# Tuning an antibody against a DUF3892 protein

The target is a DUF3892 domain-containing protein from Chloroflexota: MARAKFDIVIETVRYAADGRIEMARVFERRGAAFSDHVLLSREKLLEKIKSGKKCVTGQRTEFLAGTFKTDKPVQLIGDFISTSPGANKDLLENTPIF

The starting antibody Fv, numbered sequentially along its heavy (H:) and light (L:) chains, is: VH: EVKLEESGGGLVQPGGSMKLSCAASGFKKNLLTVDWVRQSPEKGLEWVAEIEDKDEGYAIHYAESVKGRFTVSRDDSKSSVYLQMNSLRAEDTGIYYCSGFAKSYWGQGTLVTVSA VL: QVVLTQSPGIMSASPGEKVTITCSASSSVDYIYWFQQKPGTSPKLWIYSTSNLESGVPARFRGSGSGTSYSLTISRMEAEDAATYYCQQNYSYPQTFGGGTKLEIK

Predicted complex (target, then binder):
């Protein structure tokens, strides 16, 4: 099986009052396919990224199973979850808030 | 700040039993997946068992060398994970660590000595 | 199971030298981890997901690799870097560690 380019696609995000990510609505790789929407807390998202899951922002392409229009890689920078390389806060650029 | 502390180690005879505890304290977030890892001079670091959190169905995995003899469990209300060790053998001797949050946190370890 | 073979088993480096430690996997994995351990202490996560430095790890450390071949590099050895380094994989069960590389300062 070829190695996937990404394991998690963040489609929408919710920030807490303090500006940290509260939760993310994502698609997760399940073998050869992706799940339907799953809600991940900040802690779950952090653990998955640290455990080696490749995470990107994006959205599902309508009616094409497992097909996504991806935007930016998501990384841990210090204690922050961000798409921006110099981040000093949580920030998923261009990701709709829910 | 999250801290992990193992306890319950000591001297035990071959064939005996022992229960280790891993208590988390001072954390503002749940332990998610927890691993037991042991260390000995002869084998180095050796993964023993894993228990995942509620969202992952509390899935459990064991190293082949301990399967059937060791049982991992957790009590989320006490922020604790346990390792019940039965039918202990000399080769189970070592320092036992609990490790959480993608192995970002480690306890200081508890020594288990299995000797006649 | 995936066997991780570290090389060298023991090495020494002078201050300022470049150090490279390798970790070879018996079958392909997507990523590996590196841990630092000093005598009398617990292992510390040092590098996660092949190339990401854990918070507080000096920028002179670098992780790289893919498939079956991984490395940890120190661009300029410091006395405080003397420790044992372990690679680890959890891509497939059972999780496995390498045998360790003891790095000493000359």
């Amino acid at each position: 099986m070829a190695r996937a380019k990404f394991d998690i696609v963040i489609e929408t995000v919710r920030y807490a009052a303090d500006g940290r990510i509260e939760m993310a609505r994502v698609f997760e790789r399940r073998g050869a396919a992706f799940s339907d929407h799953v809600l991940l807390s900040r802690e779950k998202l952090l653990e998955k990224i640290k455990s080696g899951k490749k995470c990107v922002t994006g959205q599902r392409t309508e009616f094409l199973a497992g097909t996504f229009k991806t935007d930016k890689p998501v990384q841990l920078i210090g204690d922050f979850i961000s798409t921006s390389p110099g981040a000093n806060k949580d920030l998923l650029e261009n990701t709709p808030i829910f | 700040e999250v801290k992990l502390e193992e306890s319950g180690g000591g001297l035990v005879q071959p064939g005996g039993s022992m229960k280790l505890s891993c208590a988390a304290s001072g954390f503002k977030k749940n332990l998610l997946t927890v691993d037991w890892v042991r260390q000995s001079p002869e084998k180095g670091l050796e993964w023993v068992a894993e228990i995942e959190d509620k969202d992952e169905g509390y899935a459990i995995h064991y190293a082949e060398s301990v399967k059937g003899r060791f049982t991992v469990s957790r009590d989320d209300s006490k922020s604790s994970v346990y390792l019940q060790m039965n039918s202990l053998r000399a080769e189970d001797t070592g320092i036992y660590y609990c490790s959480g949050f993608a192995k970002s946190y480690w306890g200081q370890g508890t020594l288990v000595t299995v000797s006649a | 199971q995936v066997v991780l073979t570290q090389s060298p088993g023991i090495m020494s480096a002078s201050p300022g030298e470049k150090v490279t430690i390798t970790c070879s996997a018996s079958s392909s994995v997507d990523y590996i981890y590196w841990f630092q351990q000093k005598p009398g202490t617990s292992p510390k996560l040092w590098i996660y997901s092949t190339s990401n430095l854990e918070s507080g790890v000096p920028a002179r450390f670098r992780g790289s690799g893919s498939g079956t071949s991984y490395s940890l590099t120190i661009s300029r050895m410091e006395a405080e870097d003397a420790a044992t380094y372990y690679c680890q994989q959890n891509y497939s069960y059972p999780q496995t560690f390498g045998g360790g590389t003891k790095l000493e300062i000359k």

Every structure and outcome here is a computer prediction, untested by experiment.

## CDR-H3 and the first loop of each chain

What does A to D at position H:102 do? The variant ranks far worse than the starting design, which stays as the current lead. H:A102 rests against the target's K50, so an acid might seem a natural partner, yet with aspartate the complex can no longer be placed reliably. The spot may be too snug for a charged group, especially with the target's E47 nearby.

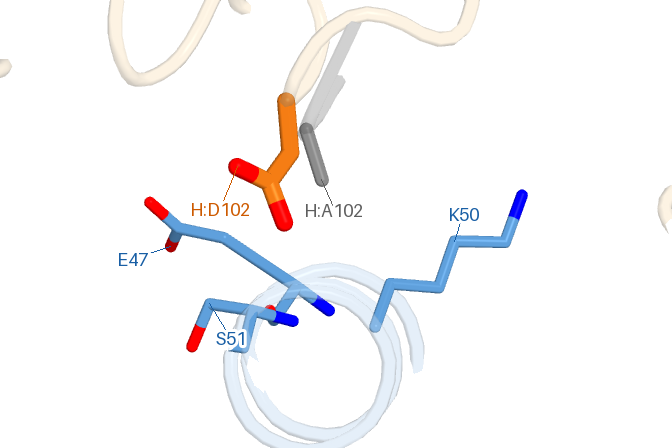
A to D at position H:102, with the old side chain in gray, the new one in orange, and target residues E47, K50 and S51 in blue. Dashes in these pictures mark polar contacts in a single prediction; some don't hold up in repeat predictions, and the text doesn't count them.

How about K to S at position H:29 together with Y to H at position L:31? This pair is predicted to bind more tightly and becomes the current lead. The lysine only grazed the target's E43, whereas H:S29 makes a backbone hydrogen bond to it. L:H31 stays against target G52 but gives up the tyrosine's bond to the S51 backbone, which L:N90 now reaches. H:K28 also meets E43, and L:D30 pairs with target K54. The credit cannot be split between the two changes.

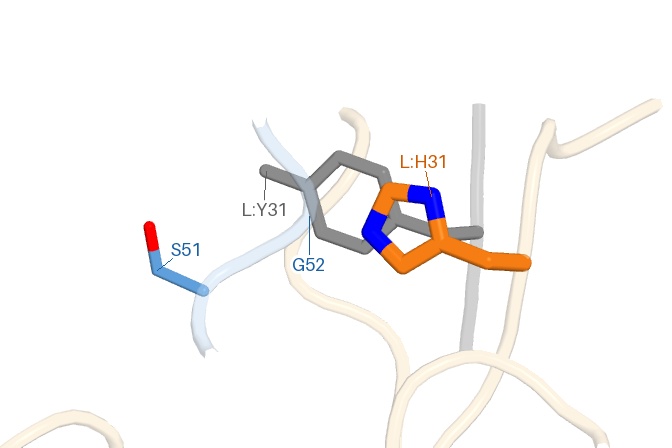
Y to H at position L:31, beside target S51 and G52.

What follows from S to G at position H:29 plus F to W at position H:101? Predicted binding is much weaker, and neither change is kept. Glycine loses the bond to target E43, and H:K28 lets go of it too. Tryptophan still lies against E43, L46 and E47 on the target's helix, but lacks the phenylalanine's contact with K50. A floppier loop, an oversized ring or both could be responsible.

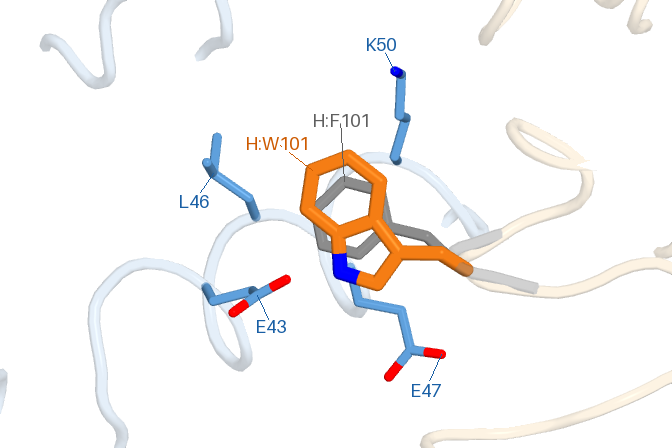
F to W at position H:101, with target E43, L46, E47 and K50.

## CDR-H2 and the light-chain loops

Does E to P at position H:56 make a difference? The variant ranks about the same, so the current lead stands. The glutamate formed salt bridges with target K44 and K48, but also sat near the like charge of E28. Proline removes attraction and repulsion alike and makes a backbone hydrogen bond to R30, while H:D55 picks up V38 and K48. The gains and losses seem to cancel.

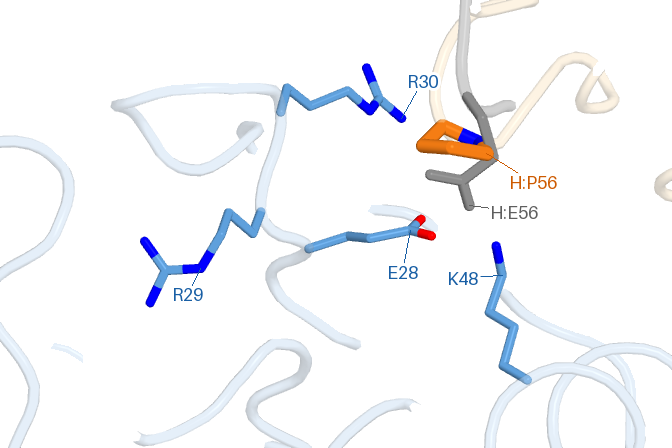
E to P at position H:56 near target E28, R29, R30 and K48, with the old binder superimposed on the new pose.

Where does S to L at position L:49 take the design? It ranks better and takes over as the current lead. Serine only skimmed target I49, K50 and G52, while leucine settles against K50. Lysine has a long hydrocarbon stem beneath its charge, and covering that stem plausibly outweighs the contacts lost elsewhere, including the salt bridge from H:E56 to K44.

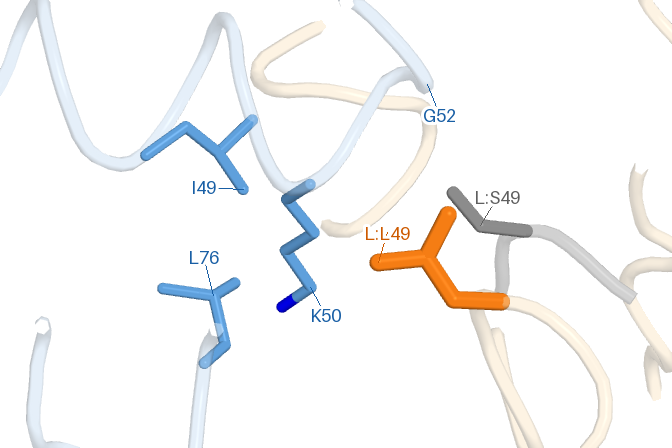
S to L at position L:49, with target I49, K50, G52 and L76.

And S to P at position L:92? Predicted binding is essentially unchanged, and the serine stays. Neither residue holds a lasting contact with the target, which probably explains why this part of CDR-L3 tolerates the swap.

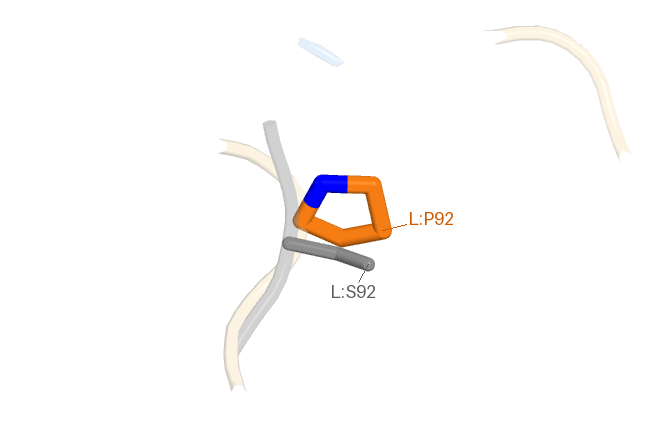
S to P at position L:92, with no target residue close enough to draw.

## The heavy chain along the target helix

What comes of F to L at position H:101? The variant is predicted to bind more tightly, making it the current lead. Leucine keeps the contacts with target E43, L46 and E47 and drops the one with K50. The pose shifts: H:E56 regains K44, L:Y48 meets L76 and L:L49 reaches G52, while some contacts with S51 and R30 go. A smaller hydrophobic side chain may let the whole antibody sit more comfortably on the helix.

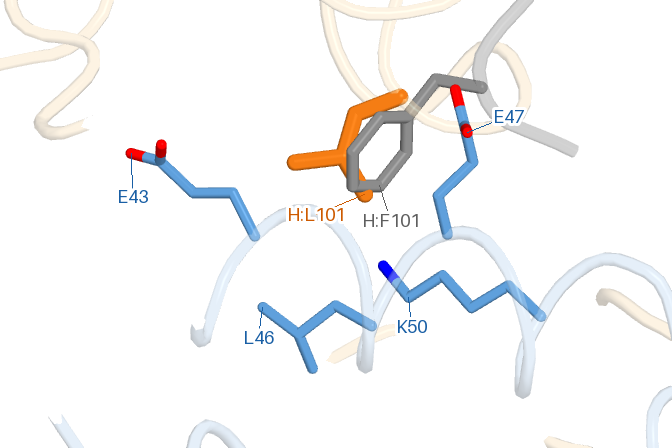
F to L at position H:101, against target E43, L46, E47 and K50.

How does L to E at position H:32 fare alongside A to P at position H:102? Together they rank far worse and are discarded. H:L32 spanned target E43, K44 and E47, but glutamate touches only E47, setting acid against acid. H:P102 contacts K50 and S51, yet the pose moves and H:K28 and H:S29 lose hydrogen bonds to the target. Charge repulsion is a likely culprit, though proline could also strain CDR-H3.

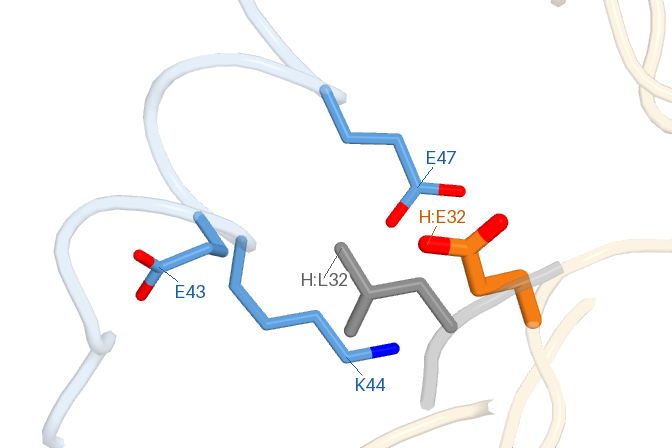
L to E at position H:32, facing target E43, K44 and E47.

What about L to M at position H:101? Methionine is predicted to bind more weakly, so leucine remains. It touches the same target residues, E43, L46 and E47, and L:D30 even gains a salt bridge to R3. The contacts do not explain the drop, although a compact, branched side chain may fit here better than a long, flexible one.

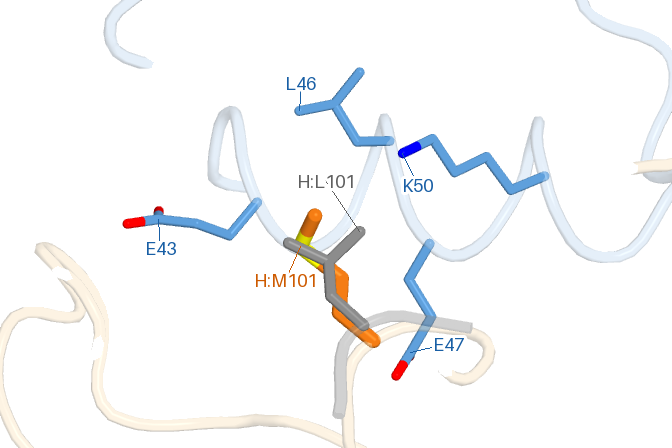
L to M at position H:101, with target E43, L46, E47 and K50.

## Around K50, S51 and the neighboring strand

What is the effect of S to T at position H:104 combined with Y to S at position L:48? The combination ranks better and is the new current lead. Threonine preserves the hydrogen bond to target K50. L:S48, a framework residue, also stays against K50 but loses the tyrosine's contact with L76. Nearby, H:A102 and L:Y33 recover their hold on S51, and L:L49 reaches I49. Removing the ring may let the helix nestle closer, but neither change is tested alone.

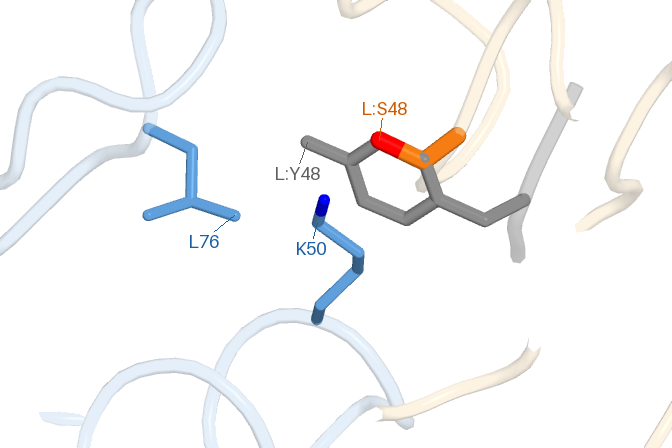
Y to S at position L:48, near target K50 and L76.

Does T to R at position H:33 alter the picture? The ranking hardly moves, and the change is not adopted. Arginine keeps the backbone hydrogen bond to target E47, leans on that residue and adds a bond to S51. However, H:A102 and L:Y33 lose S51, and H:E52 ends up near the like charge of E47. The new contacts appear merely to replace old ones.

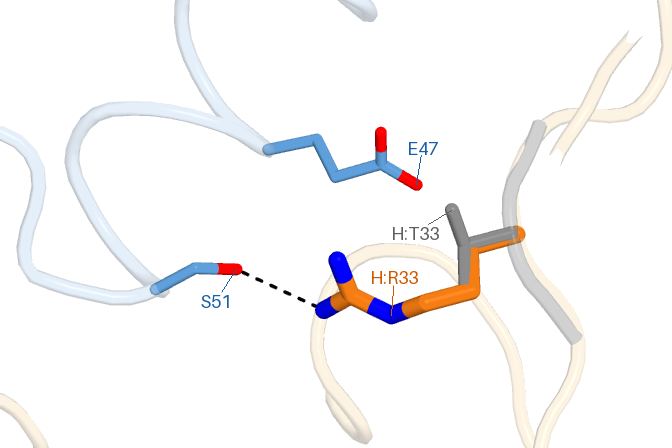
T to R at position H:33, beside target E47 and S51.

How does the design respond to L to T at position L:53? It is predicted to bind about as tightly as the current lead, which is retained. Both side chains only brush target G78, so little seems to be at stake, even though L:E54 now sits near the target's acidic D79.

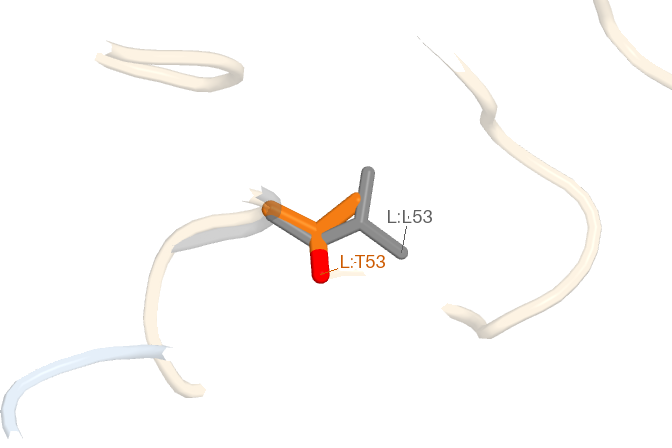
L to T at position L:53, with no target residue in drawing range.

What if L to S at position L:49 restores the starting residue? That variant ranks worse, and the leucine is kept. In the current lead it lies against target I49, K50 and L76, whereas serine makes only glancing contact with I49 and K50. Both directions of this swap agree, which supports the idea that this patch favors hydrophobic bulk.

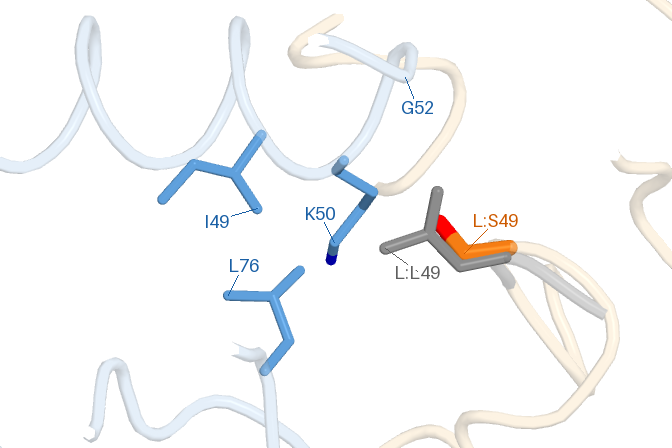
L to S at position L:49, with target I49, K50, G52 and L76.

## CDR-H1 and CDR-L1

What happens with L to G at position H:32? Predicted binding weakens, leaving the current lead in place. Leucine covered target E43, K44 and E47, while glycine scarcely reaches K44 and E47. H:F27 also loses E43 and H:L101 loses L46, and new salt bridges from CDR-H2 do not make up the difference. The leucine probably both covers these charged residues' stems and steadies its neighbors.

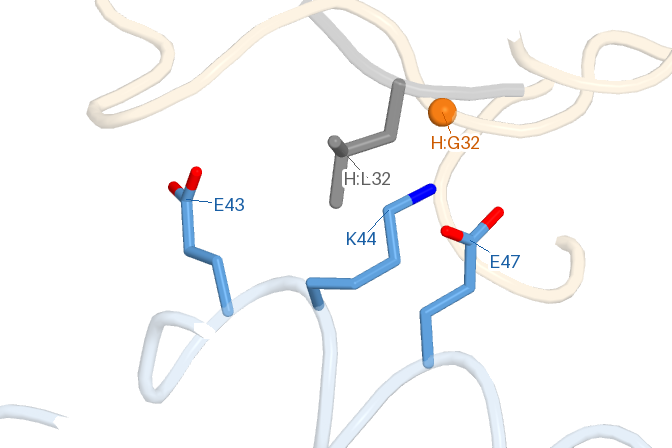
L to G at position H:32, opposite target E43, K44 and E47.

What does F to K at position H:27 bring? This variant ranks about level with the current lead and is set aside. Phenylalanine lay against target E43, but lysine finds no stable partner despite its complementary charge. The hydrogen bonds from H:K28 and H:S29 to E43 vanish as well, suggesting that this edge of the interface contributes less than its contacts imply.

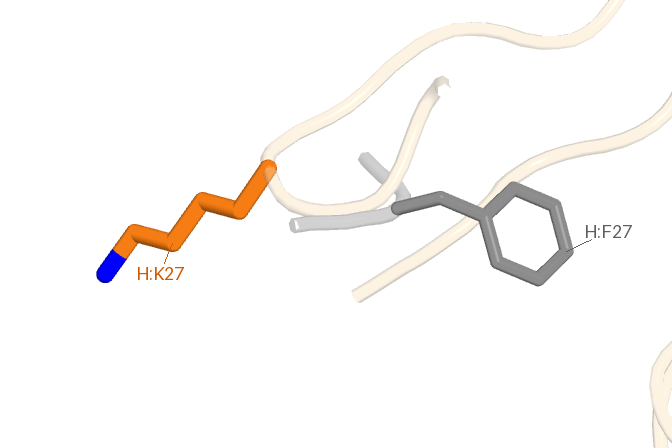
F to K at position H:27, with the old binder superimposed on the new pose and no target residue near enough to show.

How does Y to E at position L:33 compare? It is predicted to bind more weakly, so the tyrosine stays. L:Y33 lies against target K50 and hydrogen bonds to the backbone of K50 and S51. Glutamate hardly reaches K50, and H:A102 and L:S48 lose contacts too. Tyrosine's hydroxyl can donate a hydrogen bond to the exposed carbonyls at a helix end, something a charged glutamate cannot do, which may account for the loss.

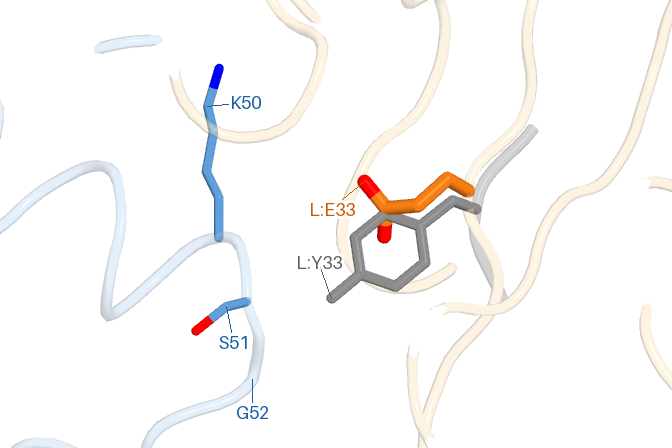
Y to E at position L:33, near target K50, S51 and G52.

## The whole interface

The best design overall is the variant that introduced H:T104 and L:S48, and it also carries H:S29, H:L101, L:H31 and L:L49. It ranks far better than the start, and its interface is predicted with confidence.

Its sequences are: VH: EVKLEESGGGLVQPGGSMKLSCAASGFKSNLLTVDWVRQSPEKGLEWVAEIEDKDEGYAIHYAESVKGRFTVSRDDSKSSVYLQMNSLRAEDTGIYYCSGLAKTYWGQGTLVTVSA VL: QVVLTQSPGIMSASPGEKVTITCSASSSVDHIYWFQQKPGTSPKLWISLTSNLESGVPARFRGSGSGTSYSLTISRMEAEDAATYYCQQNYSYPQTFGGGTKLEIK

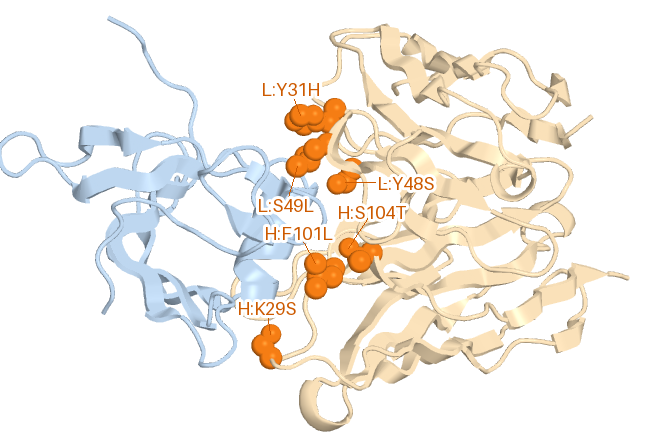
The final complex, with the target in pale blue, the binder in pale orange and side chains that differ from the start as orange spheres.

## What this target wants

The predictions favor a binder that covers the target's helix from E43 to S51, meeting its charged face largely with uncharged side chains. Leucine is preferred at H:32, across E43, K44 and E47, and at H:101, where it beats phenylalanine and methionine beside L46. Leucine at L:49 extends the cover over I49, K50 and L76.

Around K50, the favored arrangement has tyrosine at L:33 bonding to the target backbone and a small alanine at H:102. Threonine at H:104 with serine at L:48 is supported only as a pair, as is serine at H:29 with histidine at L:31. Salt bridges from H:D53 to K44 and L:E54 to K50 persist but were never changed, so their worth is unknown. H:27, H:33, H:56, L:53 and L:92 each tolerate the one change tried.

The predictions argue against shrinking H:32 or L:49, and against placing acids at H:102 or L:33 just because K50 is close. Glutamate at H:32, proline at H:102, tryptophan at H:101 and glycine at H:29 are suspect, though each appears only in a double change. On this surface, a close fit seems to count for more than an extra charge pair.